# An antibody Fv against a Pseudomonas DUF4224 protein

The site on this DUF4224 domain-containing protein from Pseudomonas posed a problem of mixed chemistry. Its helices and loops offered carboxylates, which need polar partners, alongside hydrocarbon side chains, which prefer shelter from water. Nothing was assayed: every structure and every effect on binding described here came from computation.

Target: MSSIEFLEHQEVCDLTGARTKAGQVAVLRQNGIRHTIKRNGWPCVTTMALIASNSQQPKEKATWQSNKVG

Starting Fv: VH: QVQLVESGGGLVKPGGSLRLSCAASGFSLSDWGMTWIRQAPGQGLEWVSYINKDGSTIYYADSVKGRFTISRDNAKNSLFLQMNSLRVEDTAVYYCARAIKPILASVWGQGTTVTVSS VL: DIQMTQSPSSLSASVGDRVTITCRASQSINGYLNWYQQKPGKAPKLLIYAARLLYSGVPSRFSGSGSGTDFTLTISSLQPEDFATYYCQQSYDSSSVTFGQGTRLEIK

Modelled complex:
């Protein structure tokens, strides 16, 4: 799958097993899944974020920037 | 509790037709993509079809394309599989499942058996 | 079509054993790999998605790894309820989803 899609709220609930903002964020953080926080406080997760944490490496740590990810 | 129940399986002759139903309870089908997966006796799993939540994206396995039609009726909280021109190799237990995108099947029904035999 | 090949086709193990099951794709599928467990007479259950992520409620003795073409499901300490058939499944090609042929795990 080459296109980026957003997981729906109910899909994130199903995958994480959590129904609270804090619970979902905790599971996402524990698993290294990149996410952002919406204005309403719920995490926003893409299909690519599920895969990227498994197949992509952090940028080189000793360079001039260490946390830029595309 | 979230539950999926398939029905409509049975014995049918080659060339015949059968319509499978899948009733959802404990959640609104309109919020989810859905999929059919089958398992021939003593065999592994074979994906059959997928439909997204509003029906705008539908996929079929090559083995059933042109013969099977997936559909949904969100008002009845139900998923359907119309199976035409049935062949002996369509004999299987048919599962409906709740999908997360066309990526995975997170909740499964217990299946309904279709037997295609002369 | 992307072919998924599992190894071994079957194996016997004792409670407490560490078990490893492999799945190979005929082309790169990145991390679009899921694992399912099926007990006799029952529907399959999702265990692992995106190669490594545990589905909610799945015991931590299950783990997944791999990327590209070679993937592994590991059970760190086998329990009696883990005797089942395991299937891998790719969704890299959403229009042509395919499963591995299955690995049957039996009591030794």
């Amino acid at each position: 799958m080459s296109s980026i899609e957003f997981l729906e709220h109910q899909e994130v609930c199903d995958l994480t097993g959590a129904r609270t903002k804090a619970g979902q964020v905790a599971v996402l953080r524990q698993n290294g899944i990149r996410h952002t926080i919406k204005r309403n406080g719920w995490p926003c997760v893409t299909t690519m974020a599920l895969i990227a944490s498994n197949s992509q490496q952090p940028k080189e740590k000793a360079t001039w920037q260490s946390n830029k990810v595309g | 509790q979230v539950q999926l129940v398939e029905s409509g399986g049975g014995l049918v002759k080659p060339g015949g037709s059968l319509r499978l139903s899948c009733a959802a309870s404990g959640f609104s089908l309109s919020d989810w993509g859905m999929t059919w997966i089958r398992q021939a006796p003593g065999q592994g799993l074979e994906w059959v079809s997928y439909i997204n939540k509003d029906g705008s994206t539908i996929y079929y396995a090559d083995s059933v394309k042109g013969r099977f039609t997936i559909s949904r009726d969100n008002a009845k909280n139900s998923l359907f599989l119309q199976m035409n021109s049935l062949r002996v190799e369509d004999t299987a237990v048919y599962y409906c499942a709740r999908a997360i995108k066309p990526i995975l099947a997170s909740v499964w029904g217990q299946g309904t058996t279709v037997t295609v035999s002369s | 079509d992307i072919q998924m090949t599992q190894s071994p086709s079957s194996l016997s193990a004792s409670v407490g054993d560490r078990v490893t099951i492999t799945c190979r794709a005929s082309q790169s599928i990145n991390g679009y790999l899921n694992w399912y467990q099926q007990k006799p007479g029952k529907a399959p259950k999702l265990l692992i998605y995106a190669a490594r992520l545990l589905y909610s409620g799945v015991p931590s003795r299950f783990s997944g790894s791999g990327s590209g073409t070679d993937f592994t499901l590991t059970i760190s300490s086998l329990q009696p309820e883990d005797f089942a058939t395991y299937y891998c499944q790719q969704s890299y090609d959403s229009s042509s989803v395919t499963f591995g042929q299955g690995t049957r795990l039996e009591i030794k």

Numbering runs sequentially along each chain. H: and L: mark the binder's heavy and light chains, and unprefixed residues belong to the target. Each step applied swaps to the best design so far, the incumbent, and was judged against it.

## The heavy chain at Asp14 and Leu15

Carrying threonine in place of H:Ala99 and glycine in place of H:Leu104, the binder was predicted to be impaired relative to the starting design. Threonine only grazed Glu11, as alanine had. Glycine, lacking a side chain, gave up leucine's hydrophobic contact with Leu15, the likelier cost, and H:Lys101 lost its hydrogen bond to the Phe6 backbone.

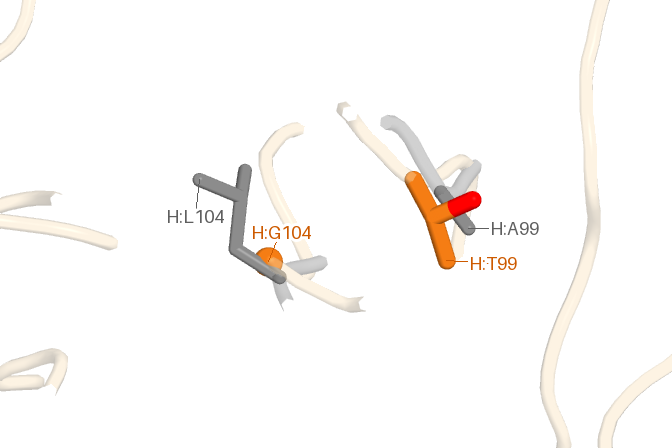
Threonine at H:99 and glycine at H:104, with the old binder overlaid on the new pose; close-ups show old side chains gray, new ones orange and target residues blue, though none lies near enough here. These views use one predicted model apiece and draw its polar contacts as dashes; the description keeps to bonds found in a majority of the models.

Leucine in place of H:Arg98, glutamine in place of H:Ser106 and glutamate in place of L:Gly31 yielded a binder expected to grip far less firmly. No reliable pose emerged. Arginine had formed a salt bridge with Asp14, and serine a hydrogen bond. Leucine can do neither, so disturbing that carboxylate's partners was a plausible cause.

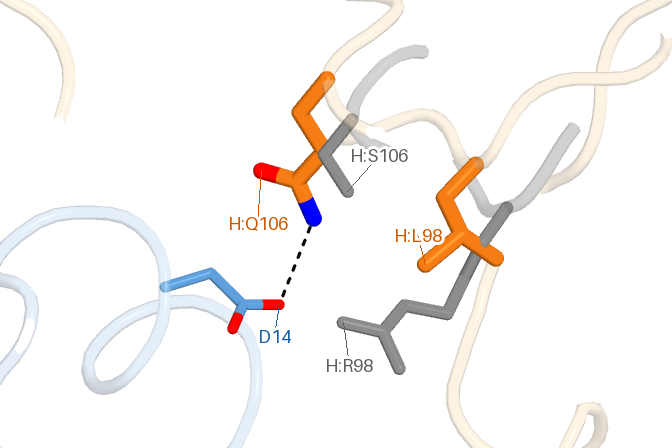
Leucine at H:98 and glutamine at H:106, with Asp14.

The next step put tyrosine in place of H:Trp32, threonine in place of H:Ala99 and threonine in place of H:Ser106. It hurt predicted binding. Threonine at H:106 preserved the bond to Asp14. Tyrosine bonded to the Gln10 backbone but no longer lay against Asp14, while H:Leu104 left Leu15 and two hydrogen bonds elsewhere disappeared.

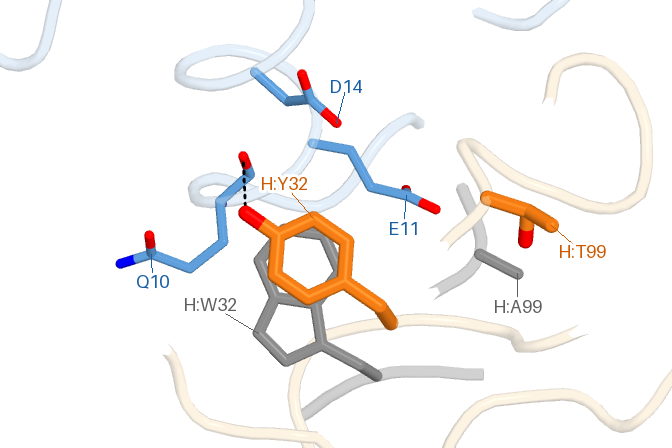
Tyrosine at H:32 and threonine at H:99, with Gln10, Glu11 and Asp14.

## The hydrophobic patch around Leu50

The modelled effect of phenylalanine in place of H:Ile103, isoleucine in place of L:Leu53 and histidine in place of L:Tyr55 was roughly neutral. Phenylalanine traded Thr47 for Leu50 and Ile51, while isoleucine relinquished Leu50. Histidine, like tyrosine a ring able to donate a hydrogen bond, still engaged Asp14 and Leu15. The incumbent stayed.

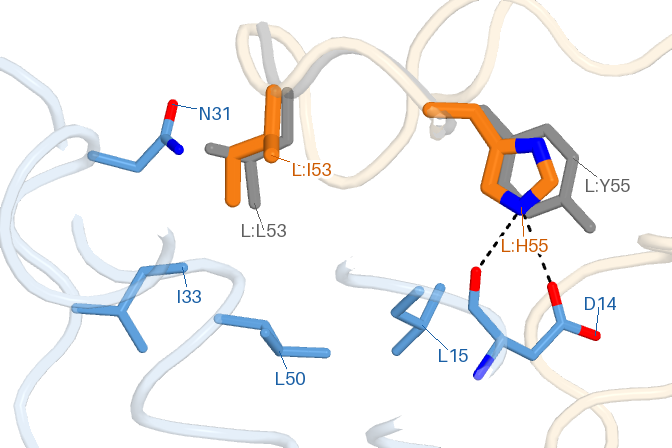
Isoleucine at L:53 and histidine at L:55, with Asp14, Leu15, Asn31, Ile33 and Leu50.

With methionine in place of H:Ile100 and tyrosine in place of L:Leu53, the binder was severely impaired in predicted binding. Tyrosine met the same residues as leucine: Asn31, Ile33 and Leu50. Flexible methionine exchanged Asp14 for Leu7, and H:Lys101 stopped nestling against Leu7 and Glu11. These shifts did not fully explain so large a loss.

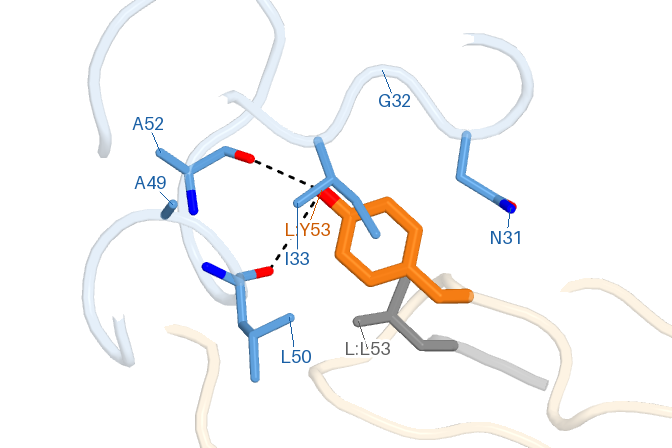
Tyrosine at L:53, with Asn31, Ile33, Leu50 and their neighbors.

Lysine in place of H:Arg98, leucine in place of L:Tyr49 and threonine in place of L:Ser56 gave a much weaker computed grip. The complex could not be modelled with confidence. Lysine kept the charge but lacked arginine's planar array of donors for Asp14, and leucine offered less surface than the ring spanning Leu15 and Leu50. Either might have mattered.

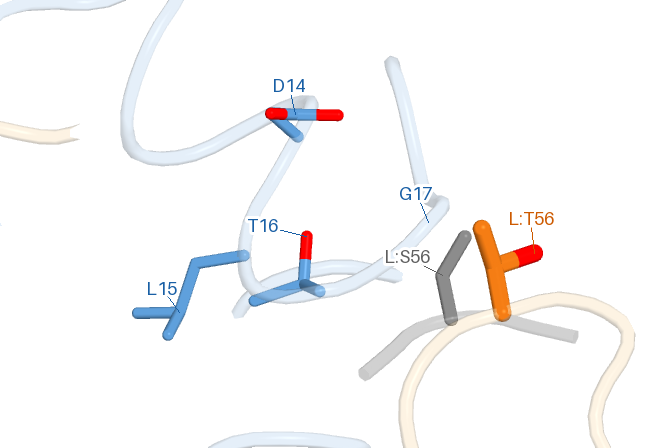
Threonine at L:56, with Asp14, Leu15, Thr16 and Gly17.

Arginine in place of L:Tyr32, aspartate in place of L:Tyr49 and asparagine in place of L:Tyr92 came next. They hurt predicted binding badly, leaving no trustworthy pose. The first two tyrosines had covered Ile51, Leu15 and Leu50, where charged groups would probably pay heavily for shedding water. L:Tyr92 had bonded to Met1 only through its backbone.

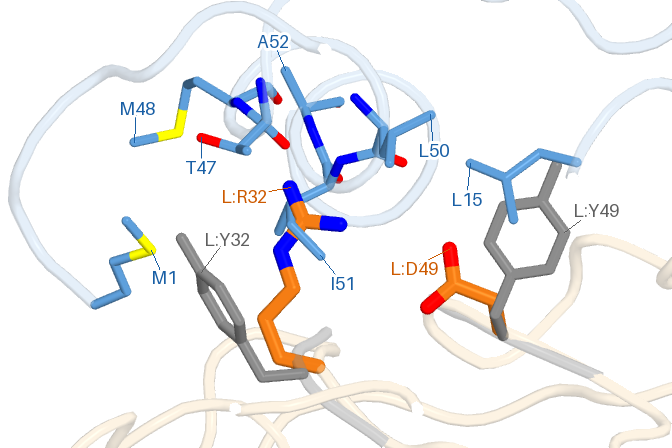
Arginine at L:32 and aspartate at L:49, laid onto the earlier pose, with Leu15, Leu50, Ile51 and nearby residues.

## The N-terminus and the rim

The predicted effect of glycine in place of H:Leu104, glutamate in place of L:Ser94 and threonine in place of L:Ser95 was a reduction in binding. Glycine again abandoned Leu15, and H:Ile100 slipped off Glu11 and Asp14. Glutamate sat near the like-charged Glu5, where serine had merely brushed Met1. Position L:95 made no lasting contact with either side chain.

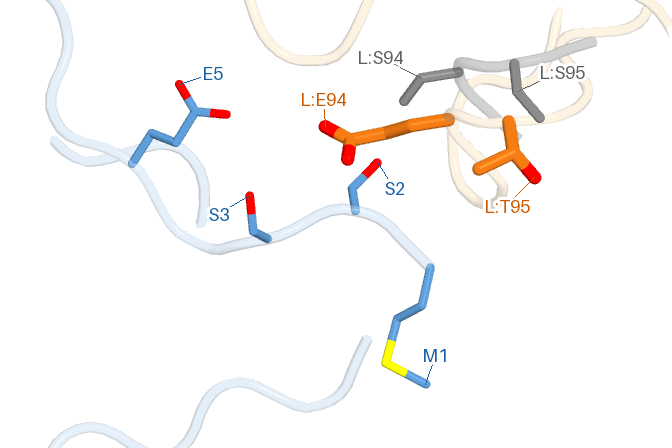
Glutamate at L:94 and threonine at L:95, with Met1, Ser2, Ser3 and Glu5.

Bearing phenylalanine in place of L:Tyr32 and tryptophan in place of L:Ser56, the binder improved in predicted binding and became the incumbent. Serine had only skimmed this edge. Tryptophan spread over Thr16 and Gly17 and bonded to the Asp14 backbone, as suits a broad ring with an NH donor. Phenylalanine kept Ile51 and added Met1, so the credit could not be divided.

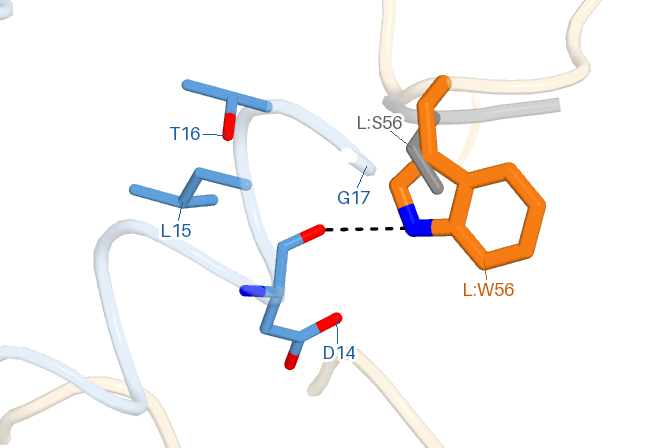
Tryptophan at L:56, with Asp14, Leu15, Thr16 and Gly17.

Tryptophan in place of L:Phe32, methionine in place of L:Leu53 and valine in place of L:Tyr55 yielded a binder modelled to hold far less firmly. Tryptophan retained Ile51 and reached Ser2 and Thr47, but methionine lost Leu50. Valine, short and without a side-chain donor, lost both Asp14 and Leu15, and L:Trp56 forfeited its hydrogen bond. Uncovering this region probably contributed.

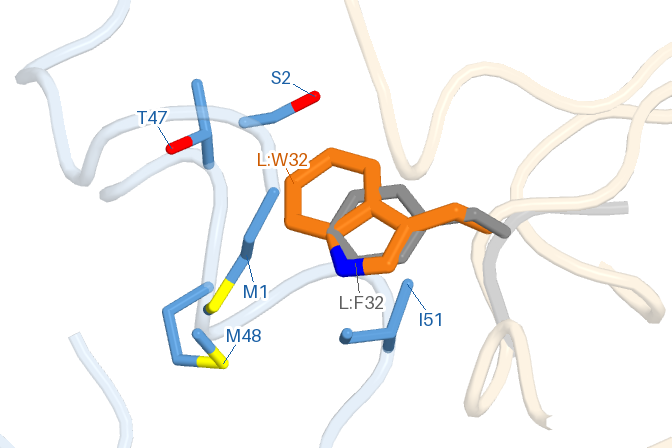
Tryptophan at L:32, with Met1, Ser2, Thr47, Met48 and Ile51.

Another step brought glutamate in place of H:Pro102, histidine in place of L:Arg52 and glutamate in place of L:Ser94. It helped predicted binding, and all three were carried forward. Histidine gave up arginine's bond to the Asn31 backbone but bonded to Ser53 and the Asn54 backbone. L:Glu94 this time accepted hydrogen bonds from the backbone of Met1 and Ser2, so its role apparently depended on context. H:Glu102 lay near Glu5, a possible repulsion the combination tolerated.

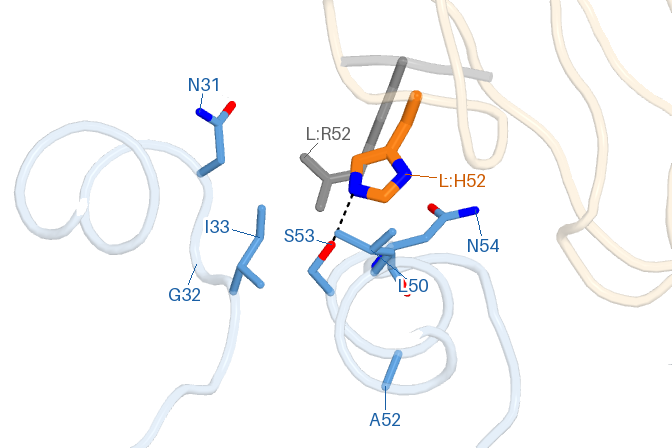
Histidine at L:52, with Asn31, Ser53, Asn54 and their neighbors.

The computed effect of lysine in place of H:Ser106, histidine in place of L:Gly31 and asparagine in place of L:Glu94 was a steep reduction in binding. No dependable pose was found. As in the second step, larger residues had replaced both the serine at Asp14 and the glycine near Ile51, suggesting crowding. Asparagine also removed the charge facing the N-terminus.

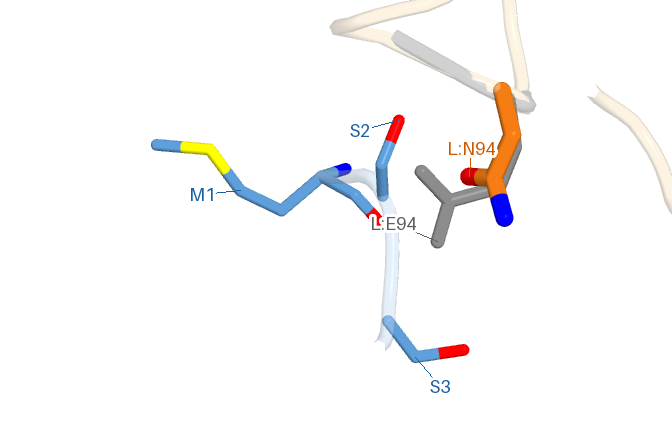
Asparagine at L:94, with Met1, Ser2 and Ser3.

## The faces of the two helices

Carrying phenylalanine in place of H:Trp32, leucine in place of H:Ile103 and tyrosine in place of L:Phe32, the binder was predicted to be improved, and it became the incumbent. Phenylalanine still covered Gln10, Glu11 and Asp14, leucine met Thr47, and the restored tyrosine touched Ser2 and Ile51. These unchanged contacts did not explain the gain.

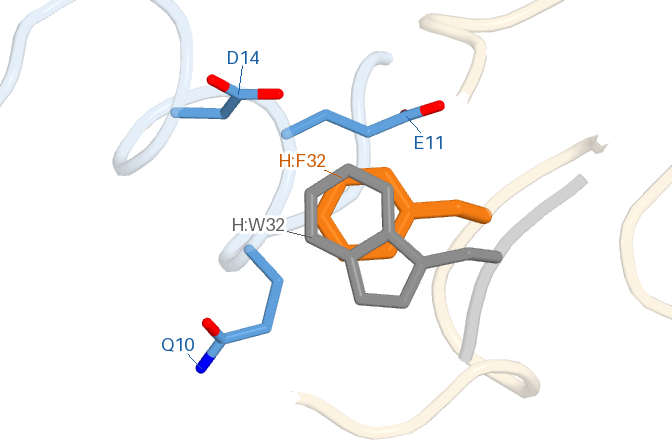
Phenylalanine at H:32, with Gln10, Glu11 and Asp14.

Tyrosine in place of H:Phe32 and arginine in place of L:His52 produced a weaker expected grip. Tyrosine once more bonded to the Gln10 backbone and lost Asp14, hinting that its hydroxyl repositioned the ring. Arginine regained the Asn31 backbone but surrendered histidine's bonds to Gln57 and the Asn54 backbone. Two light-chain contacts with Ser2 also vanished.

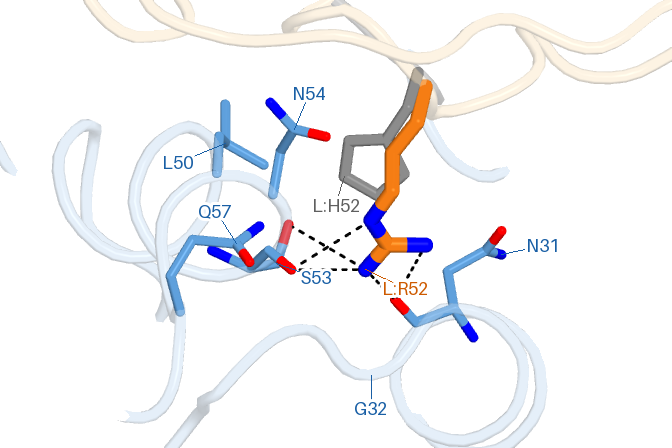
Arginine at L:52, with Asn31, Ser53, Asn54, Gln57 and nearby residues.

Then came arginine in place of H:Glu102, glycine in place of L:Tyr49 and methionine in place of L:Asp93. They hurt predicted binding greatly. Arginine removed the like charge near Glu5 and bonded to Ser2, while methionine made no steady contact. Glycine vacated Leu15 and Leu50, and H:Leu104 and L:Tyr55 also left Leu15, probably outweighing any electrostatic benefit.

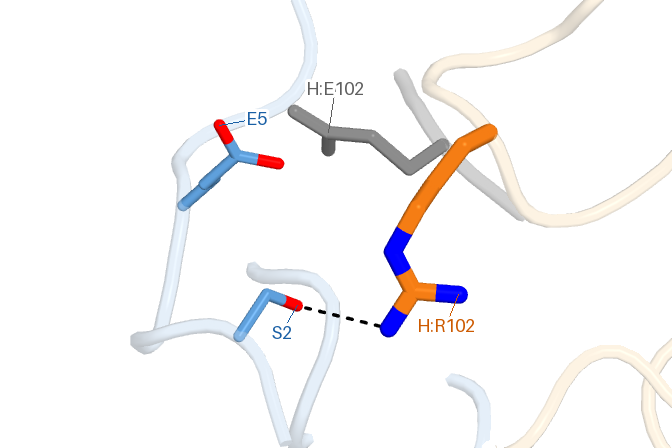
Arginine at H:102, with Ser2 and Glu5.

## What the target wants

The best design was the one from the thirteenth step, predicted to bind far better than the start through a confidently modelled interface. It differed by H:Phe32, H:Glu102, H:Leu103, L:His52, L:Trp56 and L:Glu94.

Final Fv: VH: QVQLVESGGGLVKPGGSLRLSCAASGFSLSDFGMTWIRQAPGQGLEWVSYINKDGSTIYYADSVKGRFTISRDNAKNSLFLQMNSLRVEDTAVYYCARAIKELLASVWGQGTTVTVSS VL: DIQMTQSPSSLSASVGDRVTITCRASQSINGYLNWYQQKPGKAPKLLIYAAHLLYWGVPSRFSGSGSGTDFTLTISSLQPEDFATYYCQQSYDESSVTFGQGTRLEIK

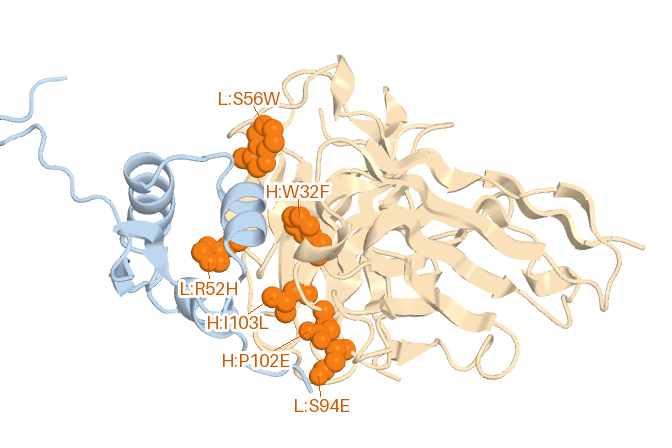
The final complex, target pale blue and binder pale orange, with side chains that differ from the start as orange spheres.

No swap was tested alone, so these preferences are inferences. The predictions favored surrounding Asp14 with arginine at H:98, a small hydroxyl at H:106 and a hydrogen-bonding ring at L:55, while H:Lys53 and H:Lys101 paired with Glu8 and Glu11. They favored hydrophobic cover for Leu15, Leu50 and Ile51: aliphatic side chains at H:100, H:104 and L:53, tyrosine at L:49, and tyrosine or phenylalanine at L:32. At the rim, they favored designs with phenylalanine at H:32, tryptophan at L:56, histidine at L:52 and glutamate at L:94 where it could reach the N-terminal backbone.

The predictions argued against replacing L:Tyr49 or H:Arg98, glycine at H:104, tyrosine at H:32, larger residues at H:106 and L:31 together, and charges on the hydrophobic patch.